The target is a DUF971 domain-containing protein from a Chloroflexota bacterium.

Target sequence: MMQITWEGGHVSSYRGEQLRWACPCAECRGEAGAPGRLSRVRNLPDEELRIQDVTLVGQYALQIRFDSGHATGLYSFSYLRSLDRADRPG

Starting antibody Fv, with heavy (HC) and light (LC) chains each numbered sequentially: VH: QVQLVQSGAEVKKPGSSVKVSCKASGGTLFDLGISWVRQAPGQGLEWMGRIDLYYGTTNYAQKFQGRVTITADKSTSTAYMELSSLRSEDTAVYYCARIGPIVKMPKGSNLKNVWGQGTAVTVSS VL: DIQMTQSPSSLSASVGDRVTITCRASQSISSLLSWYQQKPGKAPKLLIYAADNLQSGVPSRFSGSGSGTDFTLTITSLQPEDFATYYCQQGRSYPSTFGQGTKVEIK

Here is the predicted structure of the unmutated complex.
């Protein structure tokens, strides 16, 4: 579970599963007419879903590394805010 | 690593305005926001206001509402604070700061706050 | 606005002393309280965030506690470099108000 407390006090909570399935990298999401890796699977092993490390990139995004070694997703703070809107398509 | 570099010291007359700049060095930032805090000689820290660069919104302390304008230029990675109708009691050091969100998890990094070096503004006749 | 009241406004202590500074919020701020250290001519330095979390690189002799309205900063063995002014700041709502500060001086 990753929690972000934004300036002003609002708290967002993100499960490793949620972040993994929402990975914005080209491999996971797909591009150029090719389906992404995650569109081809129904389930992922627990190691793909466990957050290993979170690193600030350029003061605008978080690089999230999973226990599987997957770390190609850069989650901008704006993207993370959009994921916090659970009733909206992500 | 990102640093906030502020414009130099200024001496101003009562009734005039001052505009202090705060430039990001070593990277681009501003998905988060920039806050401005001042400190009069021998006094405590006083929060003035902030700009949220993701939404483009501002929040000002009531004491400064109507006299302070906080803006940013994303193309130059620079935030600005302008204070008008200056008085002698506005003599202070003005700081900009990026207050990072608190990231909490069992194992992981926490974001670091970044403060500018401060800009001394003296208001005297 | 949430008012933050620090106590004491100043104190004198010797190297090795245990020092306790309190901060009281006019309404609940949950645990959204930061502690800063400031030396003359320098920007504030974050010590404690979210009431009781030590910032990376800050010595373990610093600790924070509290939630709701009452918060405490403790230095368990005061060192020469700890003579400074300390501020609390609430992060619950705008304006993000500071306490008045506590000056820690050498006895």

All structures and binding effects described here are predicted by computation, and none has been measured.

The first candidate changes HC aspartate 31 to serine, in CDR-H1, and ranks worse than the starting design. The substitution removes a negative charge, but neither version settles into a reliable position on the target, so contacts cannot explain the difference. The starting sequence remains the working design.

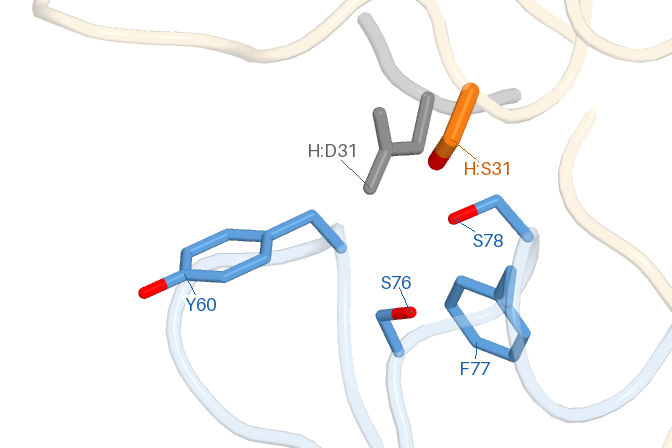
HC aspartate 31 to serine near target Tyr60, Ser76, Phe77 and Ser78, with the old side chain gray, the new one orange and target residues blue. Only one of the repeated predictions is pictured each time, with dashes for its possible hydrogen bonds; the text counts only contacts that most of the models share.

Changing HC tyrosine 54 to phenylalanine, in CDR-H2, gives a candidate that ranks better. A credible binding arrangement now appears, with the ring against Ser78, Arg81 and Ser82 on a target helix. Only a hydroxyl has been removed, which suggests that this spot suits a ring without a polar tip. Phe54 enters the working design.

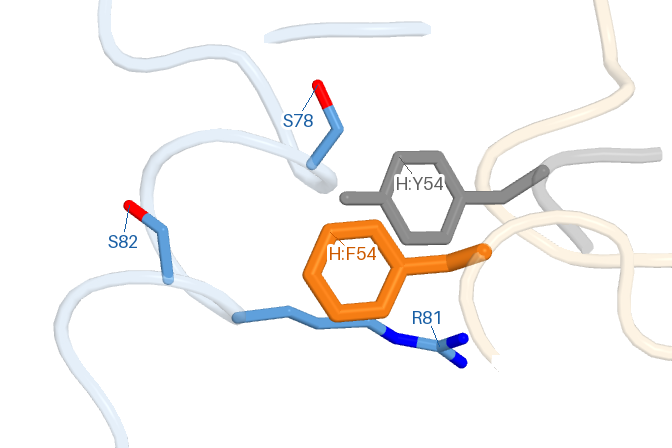
HC tyrosine 54 to phenylalanine, with target Ser78, Arg81 and Ser82.

With HC methionine 105 to phenylalanine, in CDR-H3, the design is predicted to bind far more tightly. Methionine touches target Met2, Ile51 and Val54. Phenylalanine keeps these and adds Met1, Gln52 and Asp53, probably because a broad, rigid ring covers this partly hydrophobic patch more fully. Elsewhere, HC Tyr55 gains hydrogen bonds to target Asp87 and the Arg88 backbone, while HC Arg98 loses its bond to the target Gln59 backbone and HC Pro101 leaves target Ile4. Phe105 is carried forward alongside Phe54.

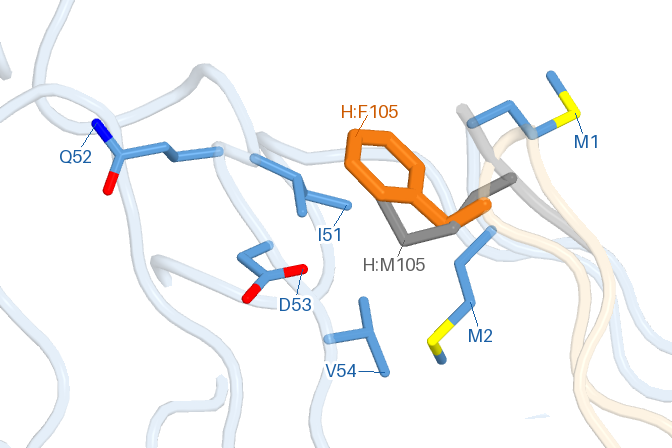
HC methionine 105 to phenylalanine, with target Met1, Met2 and Ile51 through Val54.

At the same position, HC phenylalanine 105 to proline ranks far worse. The complex no longer has a dependable geometry. Proline offers much less surface to the patch the ring covers, and its constrained backbone may also distort the loop. Phenylalanine stays.

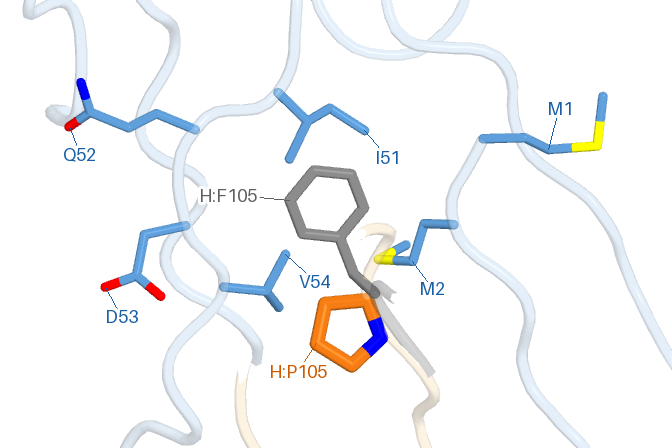
HC phenylalanine 105 to proline, with target Met1, Met2 and Ile51 through Val54.

In CDR-L1, LC leucine 32 to glycine is predicted to bind much more weakly. Leucine rests on target Gly9, whereas glycine only grazes Gly8, Gly9 and His10, and the antibody shifts. New hydrogen bonds join the LC Leu33 and Ser34 backbones to target Gly8, and HC Asp52 to target Ser78. However, HC Val2 leaves target Gln59, and HC Asp31 loses target Phe77 and Ser78. The leucine, which is retained, seems to help seat the whole antibody.

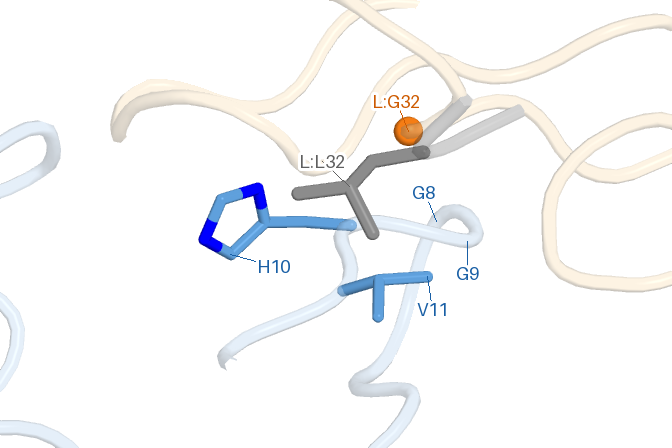
LC leucine 32 to glycine, with target Gly8 through Val11 and the old binder overlaid on the new pose.

Substituting HC proline 101 to arginine, in CDR-H3, produces a far worse ranking. Proline lies against target Trp6 and Phe77, and with arginine the placement becomes uncertain. A compact nonpolar ring pairs well with aromatic faces, and a long, charged side chain probably cannot fit the same space. Proline is kept.

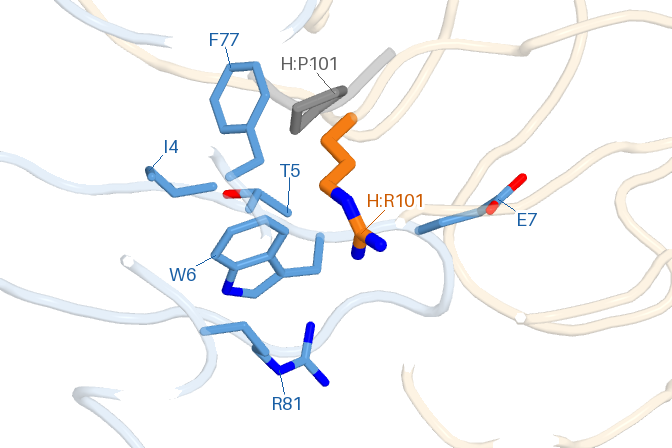
HC proline 101 to arginine, with target Ile4 through Glu7, Phe77 and Arg81.

The candidate with HC serine 35 to aspartate, in CDR-H1, also ranks far worse. Serine hydrogen-bonds to target Glu7, while the aspartate version finds no convincing fit. The likely cause is that a hydrogen-bond donor has become a negative charge facing another negative charge. Serine remains.

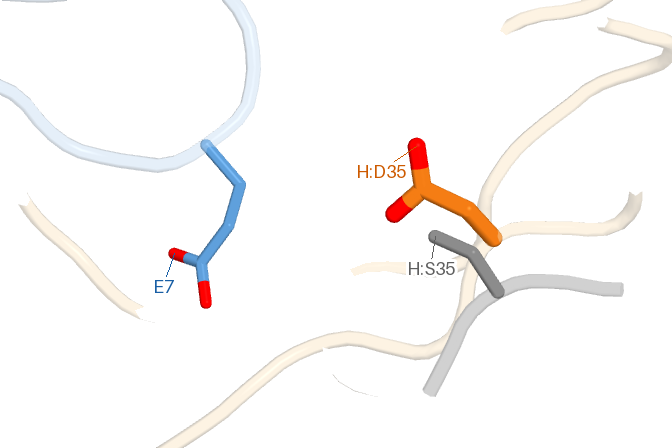
HC serine 35 to aspartate, with target Glu7.

HC isoleucine 99 to leucine, in CDR-H3, is predicted to bind more weakly. Both isomers lie against target Glu7. With leucine, HC Leu32 reaches target Phe77 and HC Pro101 reaches target Ile4, but HC Phe54 loses target Ser82 and HC Tyr55 loses contacts with target Asp87. Moving the side-chain branch may subtly reposition the loops, though this exchange gives no clear explanation. Isoleucine stays.

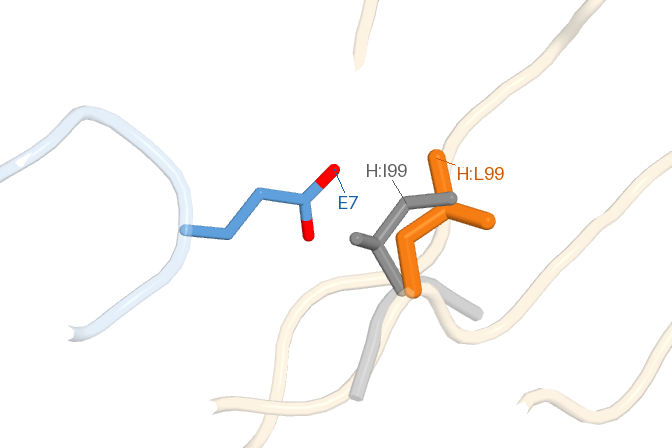
HC isoleucine 99 to leucine, with target Glu7.

Changing LC arginine 92 to glutamine, in CDR-L3, yields a worse ranking. Either residue only brushes target Gly8 and Gly9, so local contacts do not account for the decline. Farther away, HC Asp31 leaves target Phe77 and HC Tyr55 loses its hydrogen bonds to target Asp87. The working design keeps arginine.

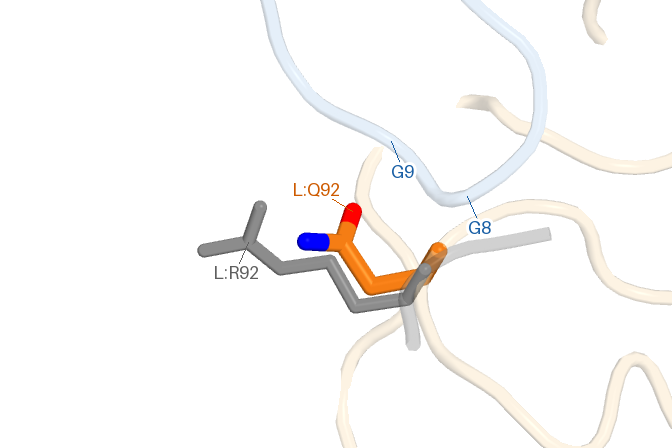
LC arginine 92 to glutamine, with target Gly8 and Gly9.

The substitution HC isoleucine 102 to leucine, in CDR-H3, ranks worse as well. The backbone hydrogen bond to Thr5, on a target strand, survives, although HC Tyr55 loses its hold on target Asp87. Isoleucine branches close to the backbone and favors extended conformations, so it may support pairing with a strand better. It is retained.

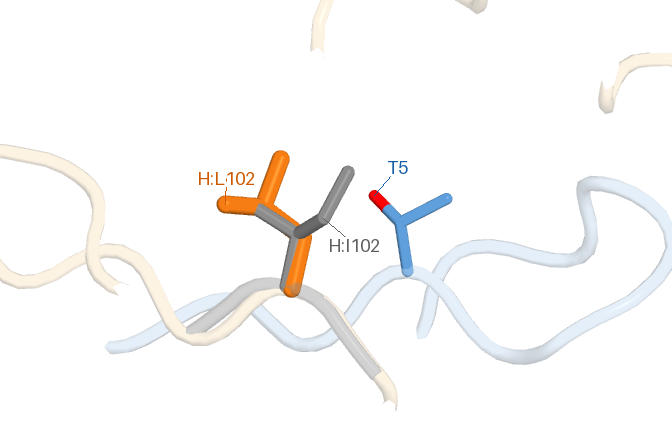
HC isoleucine 102 to leucine, with target Thr5.

For HC glycine 33 to lysine, in CDR-H1, predicted binding is much weaker. Glycine hardly touches target Glu7, while lysine presses against it and forms a salt bridge. Yet HC Val2 loses target Gln59, and HC Asp31 loses its hydrogen bond to target Ser78. Making room for the side chain apparently costs more than the charge pair returns, and lysine is set aside.

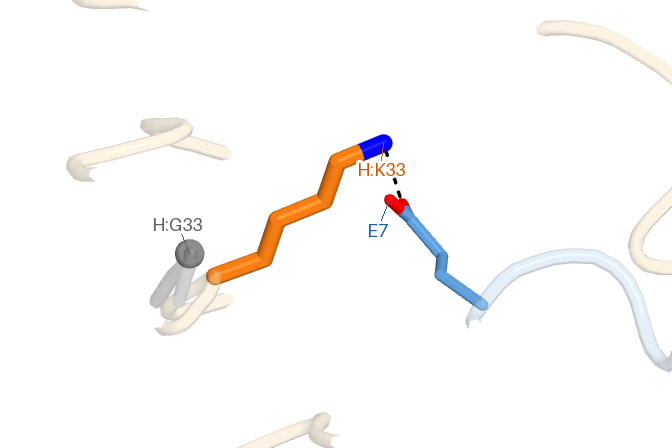
HC glycine 33 to lysine, with target Glu7 and the old binder overlaid on the new pose.

HC glycine 33 to asparagine ranks far worse than the working design. Although this side chain is shorter than lysine and neutral, no well-defined complex emerges, which points to a problem beyond charge.

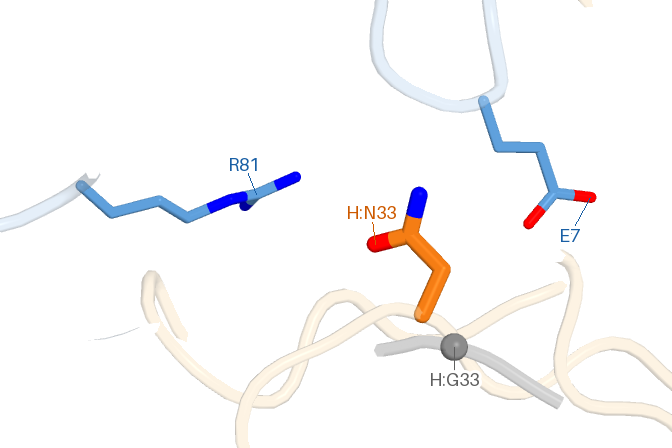
HC glycine 33 to asparagine, with target Glu7 and Arg81.

With HC glycine 33 to aspartate, the ranking is again far worse. The binding position is unresolved, and repulsion from target Glu7 may contribute. Since positive, neutral and negative replacements all fare badly, the site probably needs glycine's small size or backbone freedom. Glycine stays.

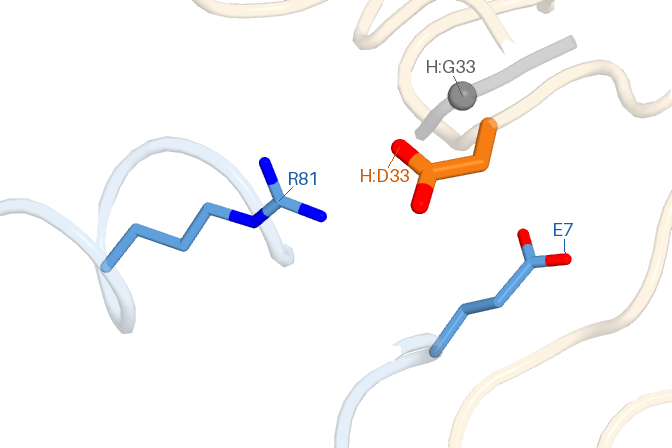
HC glycine 33 to aspartate, with target Glu7 and Arg81.

In CDR-H2, HC tyrosine 55 to aspartate leaves the ranking about the same. Tyrosine lies against target Arg81, Asp87, Arg88 and Pro89 and hydrogen-bonds to Asp87 and the Arg88 backbone. Aspartate merely skims Arg81, and HC Asp31 also leaves target Phe77. The tyrosine's contacts near the target's C-terminus thus appear dispensable, so their loss is a doubtful explanation for the earlier declines. With nothing gained, tyrosine remains.

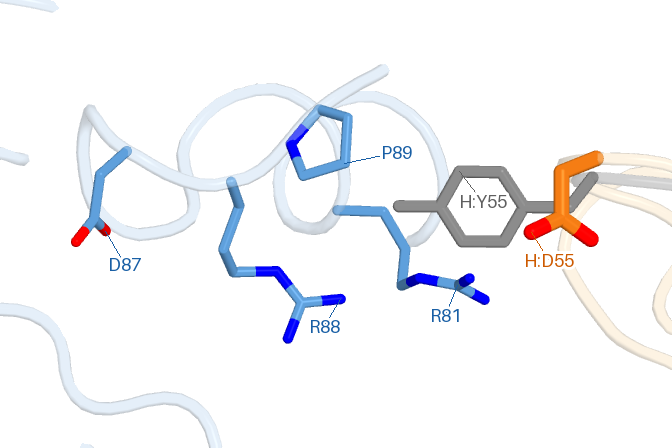
HC tyrosine 55 to aspartate, with target Arg81, Asp87, Arg88 and Pro89.

LC glycine 91 to lysine, in CDR-L3, makes little difference to predicted binding. Both residues form a backbone hydrogen bond with target Gly9, an interaction that needs no particular side chain. HC Tyr55 again loses its bonds to target Asp87, with no evident cost. The substitution is not adopted.

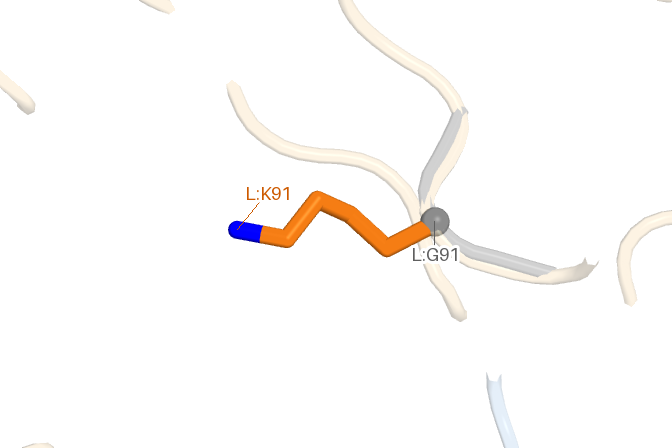
HC glycine's counterpart here is on the light chain: LC glycine 91 to lysine, with no target residue close enough to be drawn.

Changing HC asparagine 110 to isoleucine, in CDR-H3, gives a candidate predicted to bind more tightly. Asparagine makes no consistent contact, whereas isoleucine settles onto Val54, Thr55 and Leu56 of a target strand, plausibly burying their nonpolar surface. HC Pro101 and Val103 also gain target Ile4, and HC Leu32 gains target Phe77. Losses include HC Asp31 with target Phe77, HC Phe54 with target Ser82, and the HC Tyr55 bond to the target Asp87 backbone. Ile110 joins the working design.

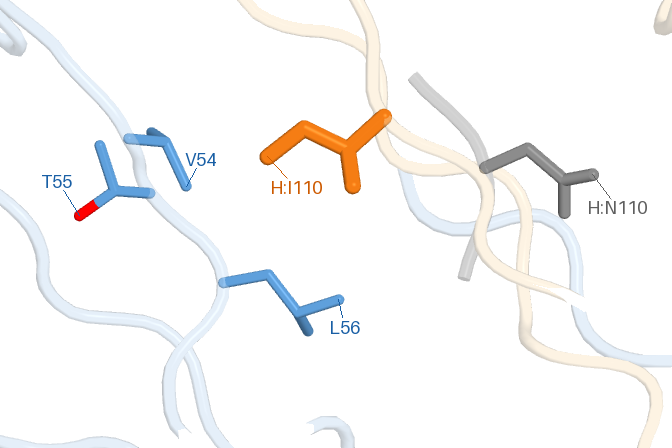
HC asparagine 110 to isoleucine, with target Val54, Thr55 and Leu56.

After HC phenylalanine 30 to glycine, in CDR-H1, the ranking is essentially unchanged. Neither residue keeps a steady contact with the target, which probably explains why removing a whole ring matters so little. Phenylalanine is left in place.

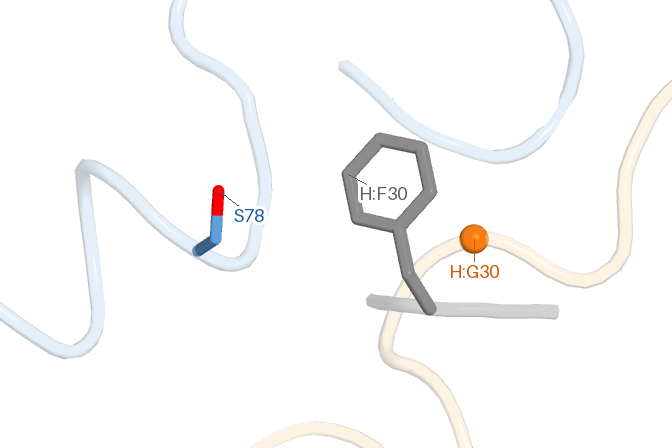
HC phenylalanine 30 to glycine, with target Ser78.

The best design overall combines HC Phe54, Phe105 and Ile110. It ranks far better than the start and has a confidently predicted interface.

Final sequence: VH: QVQLVQSGAEVKKPGSSVKVSCKASGGTLFDLGISWVRQAPGQGLEWMGRIDLFYGTTNYAQKFQGRVTITADKSTSTAYMELSSLRSEDTAVYYCARIGPIVKFPKGSILKNVWGQGTAVTVSS VL: DIQMTQSPSSLSASVGDRVTITCRASQSISSLLSWYQQKPGKAPKLLIYAADNLQSGVPSRFSGSGSGTDFTLTITSLQPEDFATYYCQQGRSYPSTFGQGTKVEIK

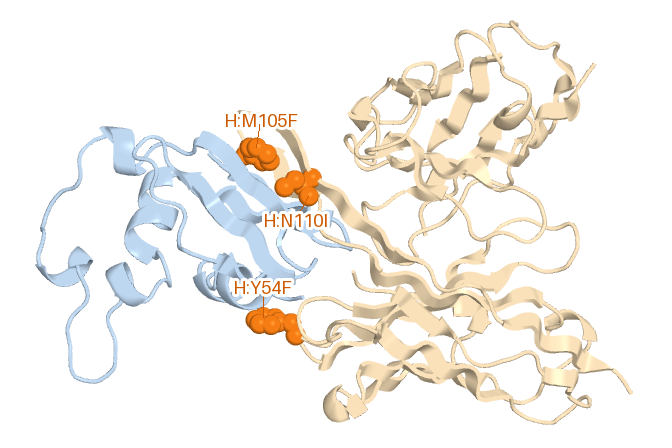
The final complex, with the target pale blue, the binder pale orange and side chains that differ from the start as orange spheres.

The predictions favor a binder whose CDR-H3 pairs with a target strand and covers the nonpolar surfaces around it. HC Ile102 and Lys104 make backbone hydrogen bonds to target Thr5 and Gln3. Position 101 suits a compact proline against target Ile4, Trp6 and Phe77, position 105 a broad ring against Asp53 and Val54, and position 110 a branched hydrophobic side chain along Val54 to Leu56. Outside that loop, phenylalanine is preferred at HC 54, against target Ser78 and Arg81, and leucine at LC 32, which now rests on target Thr5.

Polar partners complete the modelled interface. Target Glu7 takes a hydrogen bond from HC Ser35 and a salt bridge from HC Arg50, while target Arg81 pairs with HC Asp52 and target Asp53 with HC Lys107, though these salt bridges are not tested individually. The predictions argue against acidic residues beside target Glu7, added bulk at HC 33, arginine at HC 101, proline at HC 105, and glycine at LC 32. They also prefer isoleucine to leucine at HC 99 and 102, and arginine to glutamine at LC 92. HC 30, HC 55 and LC 91 tolerate the substitutions tried, and contacts with the target's C-terminal tail appear to add little.